Antibody mutations and predicted binding to a bacterial DUF5615 domain-containing protein

The target is a bacterial DUF5615 domain-containing protein: MKIKLYLDEDVPLAFAQALINRGVNVFTTQTVKNDGKSDEEQLNYATKEGRTIFTHNKRDFMILHNECLGKGKEHARIILSDQMPVGILLRRFMKLWFSLNDTAVRNRLEFLSNWR

The starting antibody Fv, numbered sequentially along each chain, is: VH: QVQLVESGGGVVRPGRSLRLSCAASGFTFSNYEMNWVRQAPGKGLEWVAYINQDGSFKYYRDSVKGRFTISRDDSKNTLYLQMNSLRTEDTAVYYCARLLEYFLPDPTEEDNEKVWGLGTTVTVSS VL: DIVMTQSPLSLSVTPGEPASISCRSSQSLLDDYLEAFVDWYLQKPGHSPQLLIYLASKRASGVPDRFSGSGSGTEYTLKISRVEAEDVGVYYCMQSDEFPLTFGQGTKLEIK

In silico complex, binder last:
């Protein structure tokens, strides 16, 4: 099973569309009307839906990840990325997407910069 | 017809400022990342600055960082480059460009939408 | 920074003959998804650059099929199967795999 995405509100909508055009299953905070909710609520939603969350908010999601590990709480995979051109985001994400599947997604923190 | 037209170039002394404008037409400007590229007389192409779709992220080549500011006004379909503390090595033709179109929000624009403007000339001399 | 190194820097070609320009990157741009972020541009005398090839191998709309691009990893090639008079100008490769975006030095193509 390929990774299904949940894009945080700070991620460009143009990136969402590019992924959809390439057959990636994508939800955005805007399309599910979760925009404005807390980062913890976003992670919980992604976890419930079996989706990997993609975000530019690296600090807050690193904190959430560490809190989940400390409590033994399972969470959705988190992909962290700096802001960058959508073409670069897309190239790096597609390398990750080909390499990983949903069985490797639980409780993982991934940095998109590692997928150059 | 996708079109980019630069303006605001001129001749100035070192230390002065100029503001370049780029008028966009023929596409939904707010959907696209934009760049400035320059070319010194008799030299090659040199990327200068990048701005994302909503203006929340900007990136500059090291030699202009802190002196140049890229910005956009989507209500006017216009890209800007504010150039402060100009130096003689900034002398070039400046192009605005859509460079990073490896995917498109609108599939009908795919693959042929990397567009350069006509260029505007900036000369910085004593 | 990724350095893009073009070879040759100057090329003089008899009309109807082939031409080949290489561009070498200082680090791999290989994409397992089969698309490297390498573009080729032609700047004709007195004009702004125009796109010829994107994603290493895809021809831009309106570009004649005598232009082709190939390559992977650190080596990329633009080929012109039969050079015509309107092909005169300076050819640039560009990478957009990471910031800063960088161009090759340019290859000037002339007709003999």

All structures and outcomes here are computed predictions about the binding interface, not measurements.

Heavy-chain Phe57 rests against target Gln83 and Met84, and heavy-chain Leu100 against target Pro85. What happens with Phe57 to Gln and Leu100 to Tyr together? The variant is a poorer predicted binder than the start, which remains the current lead. It cannot be placed reliably on the target, and the two mutations' effects cannot be separated.

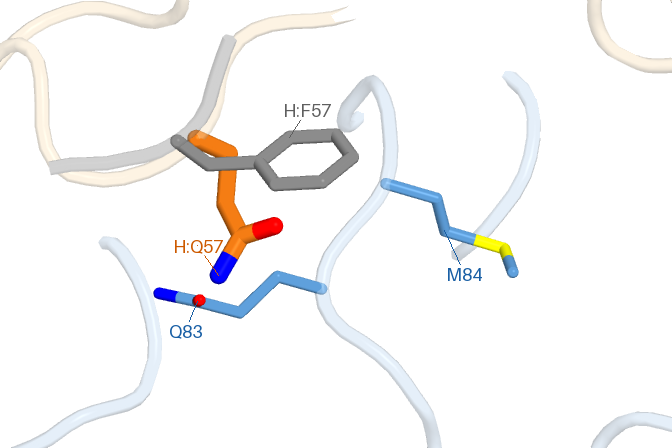
Heavy-chain Phe57 to Gln is overlaid on the earlier pose, with the old side chain gray, the new one orange, and target Gln83 and Met84 blue. Here and below, any dashes link polar atoms that lie close in one sampled model; the discussion ignores those that don't recur across predictions.

What about light-chain Glu98 to Trp, where the glutamate forms a salt bridge with target Arg116? This gives a poorer predicted binder. Its contacts are uncertain, but neutral tryptophan cannot keep the charge pairing, a likely cost.

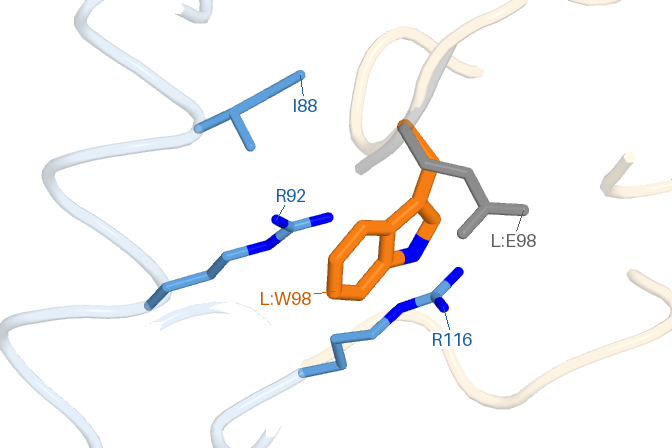
Light-chain Glu98 to Trp is shown with target Ile88, Arg92 and Arg116.

Heavy-chain Gln53 touches target Ala14. How does Gln53 to Pro fare? It is a poorer predicted binder, with no dependable placement. Proline restricts the backbone and may distort this loop, CDR-H2.

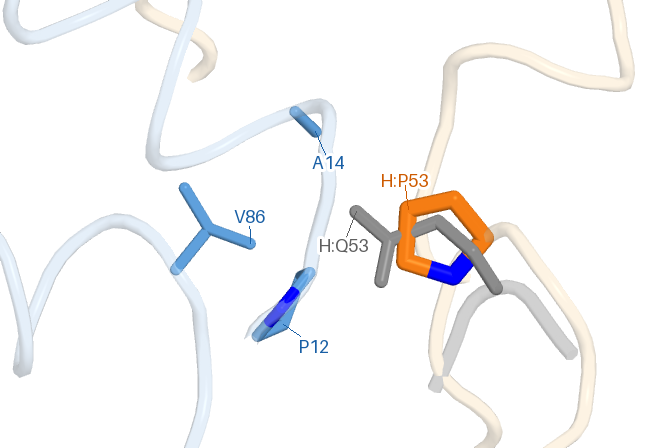
Heavy-chain Gln53 to Pro appears with target Pro12, Ala14 and Val86.

Light-chain Asp31 lies against target Arg91 in a salt bridge, while light-chain Phe37 covers target Gly87, Ile88 and Arg91. What follows from Asp31 to Trp with Phe37 to Thr? A poorer predicted binder results, its geometry unresolved. Losing the charge, the broad aromatic contact or both could be responsible.

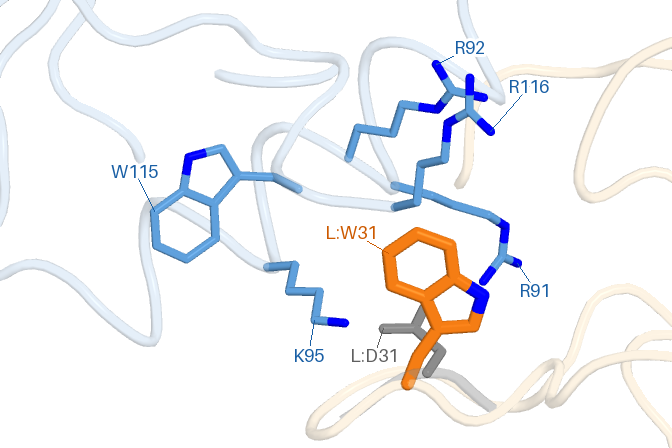
Light-chain Asp31 to Trp is shown with target residues including Arg91, Arg92 and Lys95.

Heavy-chain Glu33 touches target Pro85 and hydrogen-bonds to the backbone of target Val86. What does Glu33 to Asp do? It makes a poorer predicted binder. The new contacts are unclear, but aspartate, with the same charge and one carbon fewer, may fall short of that backbone.

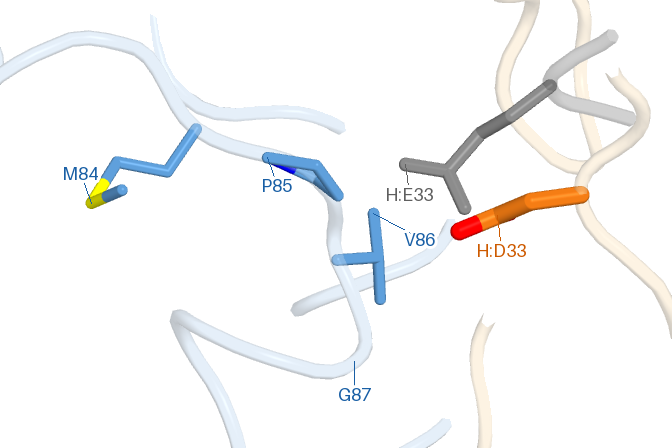
Heavy-chain Glu33 to Asp is drawn beside target Met84 through Gly87.

And heavy-chain Glu33 to Met, at the same contact with target Pro85 and Val86? This too is a poorer predicted binder, without a trustworthy pose. Methionine has similar length but no carboxylate, suggesting that reach alone is insufficient.

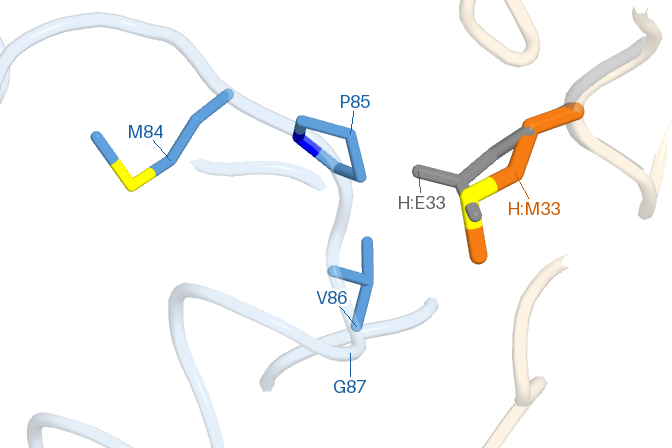
Heavy-chain Glu33 to Met is overlaid on the earlier pose beside target Met84 through Gly87.

What if heavy-chain Phe57 to Met accompanies light-chain Glu98 to Val, replacing the ring against target Gln83 and Met84 and the acid paired with target Arg116? The pair yields a poorer predicted binder, so the start still leads. No reliable arrangement emerges; the missing ring or the missing charge might explain the decline.

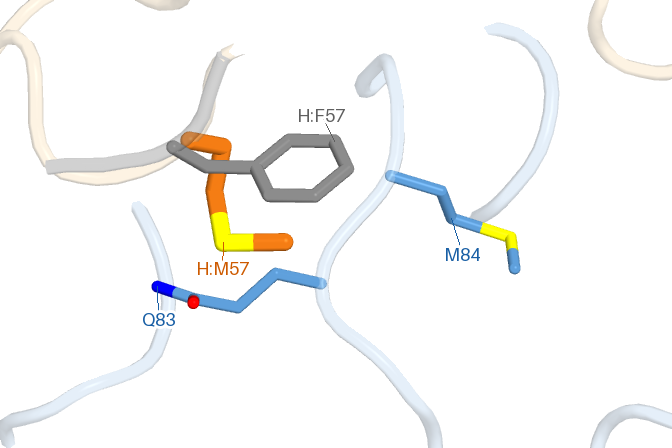
Heavy-chain Phe57 to Met is overlaid on the earlier pose near target Gln83 and Met84.

Light-chain Tyr33 sits against target Met94 and Phe98. How does Tyr33 to Met compare? It is a better predicted binder and becomes the current lead. Met33 makes no consistent target contact, light-chain Asp31 stops packing against target Arg91, and light-chain Asp97 loses its salt bridge to that arginine. These contacts do not explain the gain.

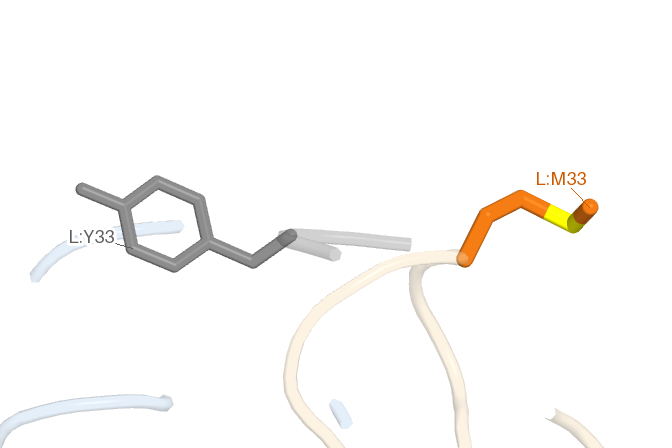
Light-chain Tyr33 to Met is shown with the old binder laid onto the new pose and no target residue close enough to draw.

Light-chain Phe99 contacts target Pro85. What comes of adding Phe99 to Leu? The result is a better predicted binder, and the mutation is carried forward. Leu99 still touches Pro85, while heavy-chain Pro105 trades a backbone hydrogen bond to target Asn21 for packing against it. The smaller hydrophobic side chain may fit more comfortably beside Pro85.

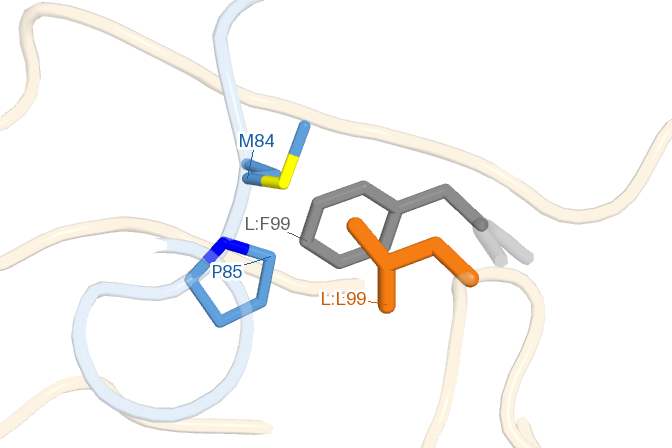
Light-chain Phe99 to Leu appears with target Met84 and Pro85.

In the current lead, heavy-chain Glu33 touches target Pro85 and Val86 and hydrogen-bonds to the latter's backbone. How does Glu33 to Met fare in this setting? It is a far poorer predicted binder and cannot be positioned with confidence. Loss of the hydrogen bond is a plausible cause.

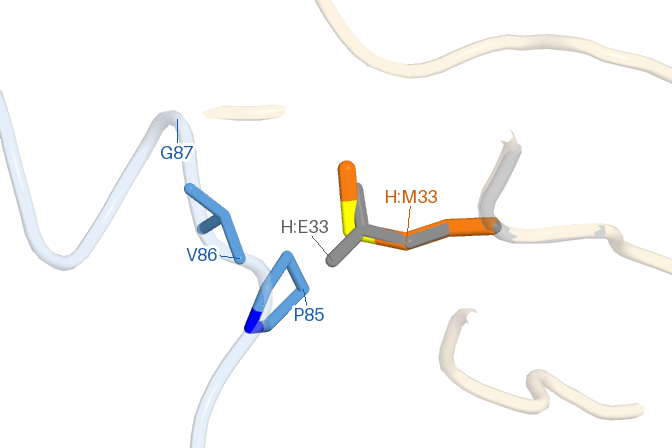
Heavy-chain Glu33 to Met is overlaid on the earlier pose beside target Pro85, Val86 and Gly87.

What about heavy-chain Glu33 to Val with light-chain Phe37 to Met, changing the partner of target Val86's backbone and the ring over target Gly87, Ile88 and Arg91? Together they make a far poorer predicted binder, whose contacts are uncertain. Valine's side chain cannot hydrogen-bond and methionine lacks a flat face, so either could contribute.

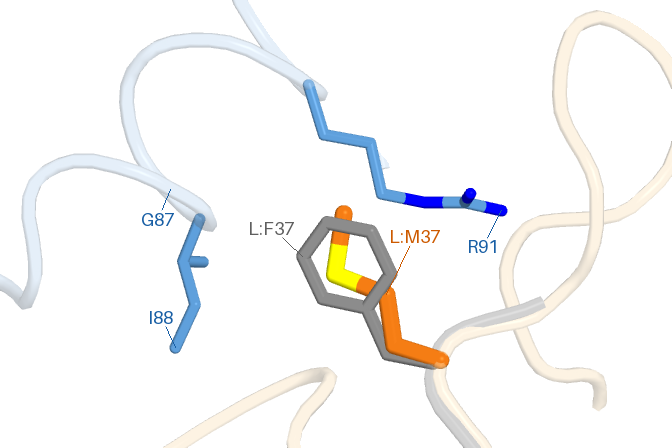
Light-chain Phe37 to Met is overlaid on the earlier pose near target Gly87, Ile88 and Arg91.

Heavy-chain Tyr50 leans on target Pro85. What is the effect of Tyr50 to Asn? This round produces a far poorer predicted binder, leaving the current lead unchanged. The pose is unreliable, but small, polar asparagine probably cannot replace an aromatic ring's packing against proline.

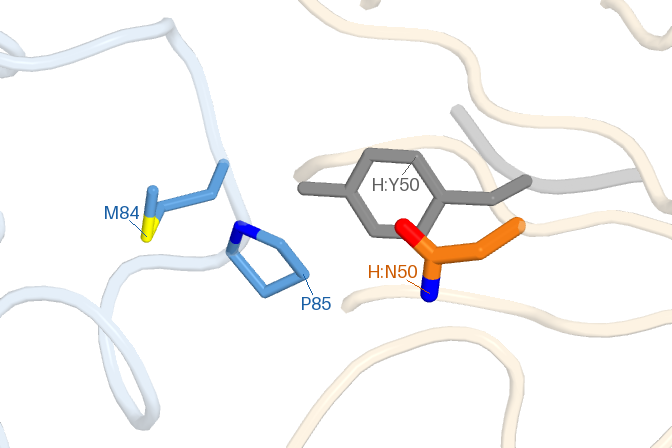
Heavy-chain Tyr50 to Asn is shown with target Met84 and Pro85.

Heavy-chain Leu100 also touches target Pro85. What does Leu100 to Tyr do by itself? It gives a poorer predicted binder. Tyr100 keeps the Pro85 contact and reaches target Ile88, but light-chain Phe37 loses touch with target Gly87. The hydroxyl-tipped ring may crowd its neighbors or sit awkwardly in nonpolar surroundings.

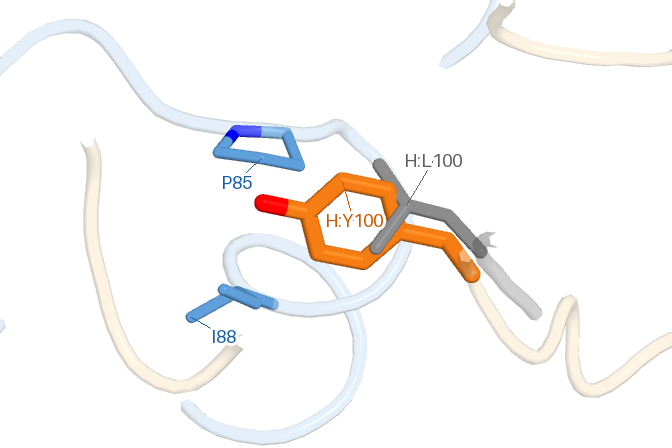
Heavy-chain Leu100 to Tyr appears with target Pro85 and Ile88.

How about heavy-chain Leu100 to Phe, at that same Pro85 contact, together with heavy-chain Tyr102 to Val, where the tyrosine has no consistent target contact? This variant is a better predicted binder and takes over as the current lead. Phe100 packs against Pro85, and Val102 has no steady target partner either. Heavy-chain Phe103 gains contact with target Ala18 and Val86, and the backbone of heavy-chain Leu104 hydrogen-bonds to target Asn21, which heavy-chain Pro105 no longer packs against. The CDR-H3 loop may settle more favorably, though neither mutation can be credited alone.

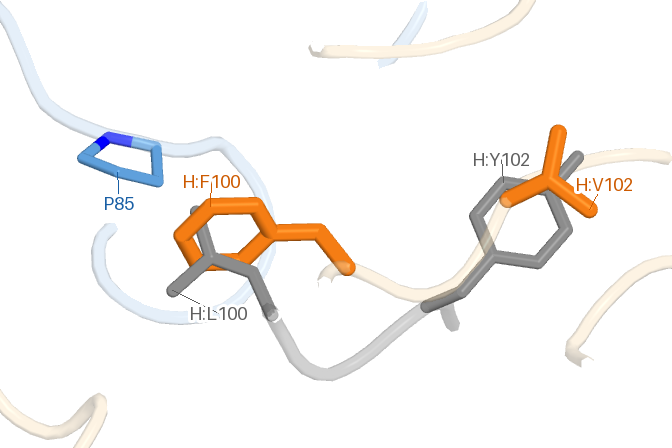
Heavy-chain Leu100 to Phe and Tyr102 to Val are shown with target Pro85.

Heavy-chain Ser56 only grazes target Gln83, while heavy-chain Phe57 lies against target Gln83 and Met84. What follows from Ser56 to Thr with Phe57 to Leu? A far poorer predicted binder results, and neither mutation is kept. Leu57 retains both partners, but Thr56 has no regular contact. Light-chain Asp97 and Glu98 gain salt bridges to target Arg91 and Arg92, respectively. However, heavy-chain Leu104 loses its hydrogen bond, and packing is lost between heavy-chain Glu33 and target Val86 and between light-chain Phe37 and target Ile88. The interface may shift in a way that the added charge pairs cannot offset.

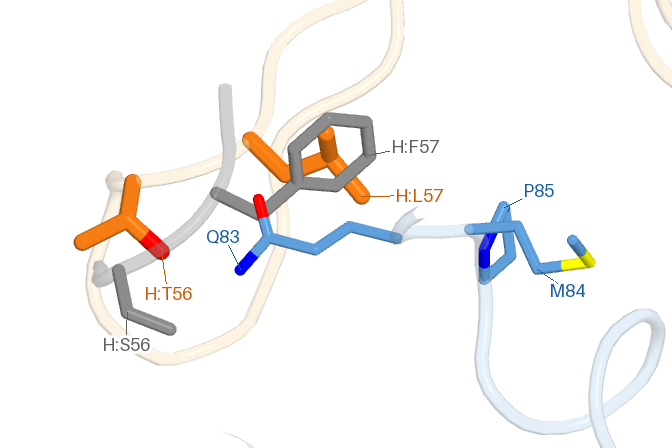
Heavy-chain Ser56 to Thr and Phe57 to Leu appear with target Gln83, Met84 and Pro85.

The best design overall combines light-chain Tyr33 to Met and Phe99 to Leu with heavy-chain Leu100 to Phe and Tyr102 to Val. It is a far better predicted binder than the start, with a confidently modelled interface.

Its sequence is: VH: QVQLVESGGGVVRPGRSLRLSCAASGFTFSNYEMNWVRQAPGKGLEWVAYINQDGSFKYYRDSVKGRFTISRDDSKNTLYLQMNSLRTEDTAVYYCARLFEVFLPDPTEEDNEKVWGLGTTVTVSS VL: DIVMTQSPLSLSVTPGEPASISCRSSQSLLDDMLEAFVDWYLQKPGHSPQLLIYLASKRASGVPDRFSGSGSGTEYTLKISRVEAEDVGVYYCMQSDELPLTFGQGTKLEIK

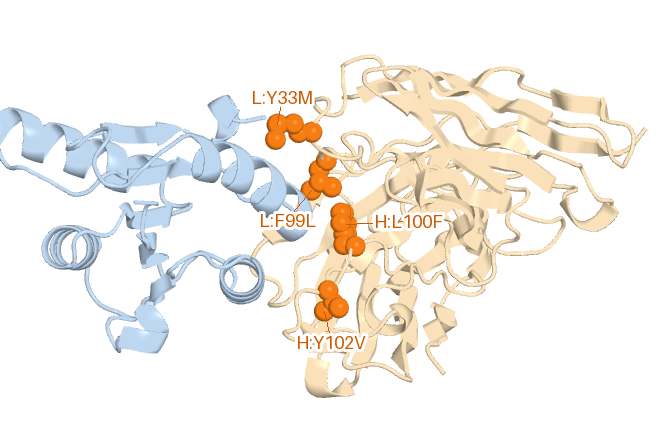
The whole final complex shows the target in pale blue, the binder in pale orange, and side chains that differ from the start as orange spheres.

Against this target, the predictions favor aromatic and hydrophobic side chains around target Pro85, supplied by heavy-chain Tyr50 and Phe100 and light-chain Leu99, plus a glutamate at heavy-chain position 33 to reach the backbone of target Val86. The best design also keeps rings on the surrounding surface: heavy-chain Phe57 on target Gln83 and Met84, heavy-chain Phe103 on the target helices at Ala18 and Leu90, and light-chain Phe37 on target Gly87, Ile88 and Arg91. Acids meet the target's basic residues, with light-chain Asp31 at Lys95 and light-chain Asp97 and Glu98 at Arg116. Methionine is preferred to tyrosine at light-chain position 33, for no evident reason.

The predictions disfavor shortening or neutralizing heavy-chain Glu33, placing Asn at heavy-chain position 50, Pro at 53 or Tyr at 100, and replacing light-chain Glu98 with Trp. They also caution against replacing heavy-chain Phe57 or light-chain Phe37, although that evidence comes only from paired mutations.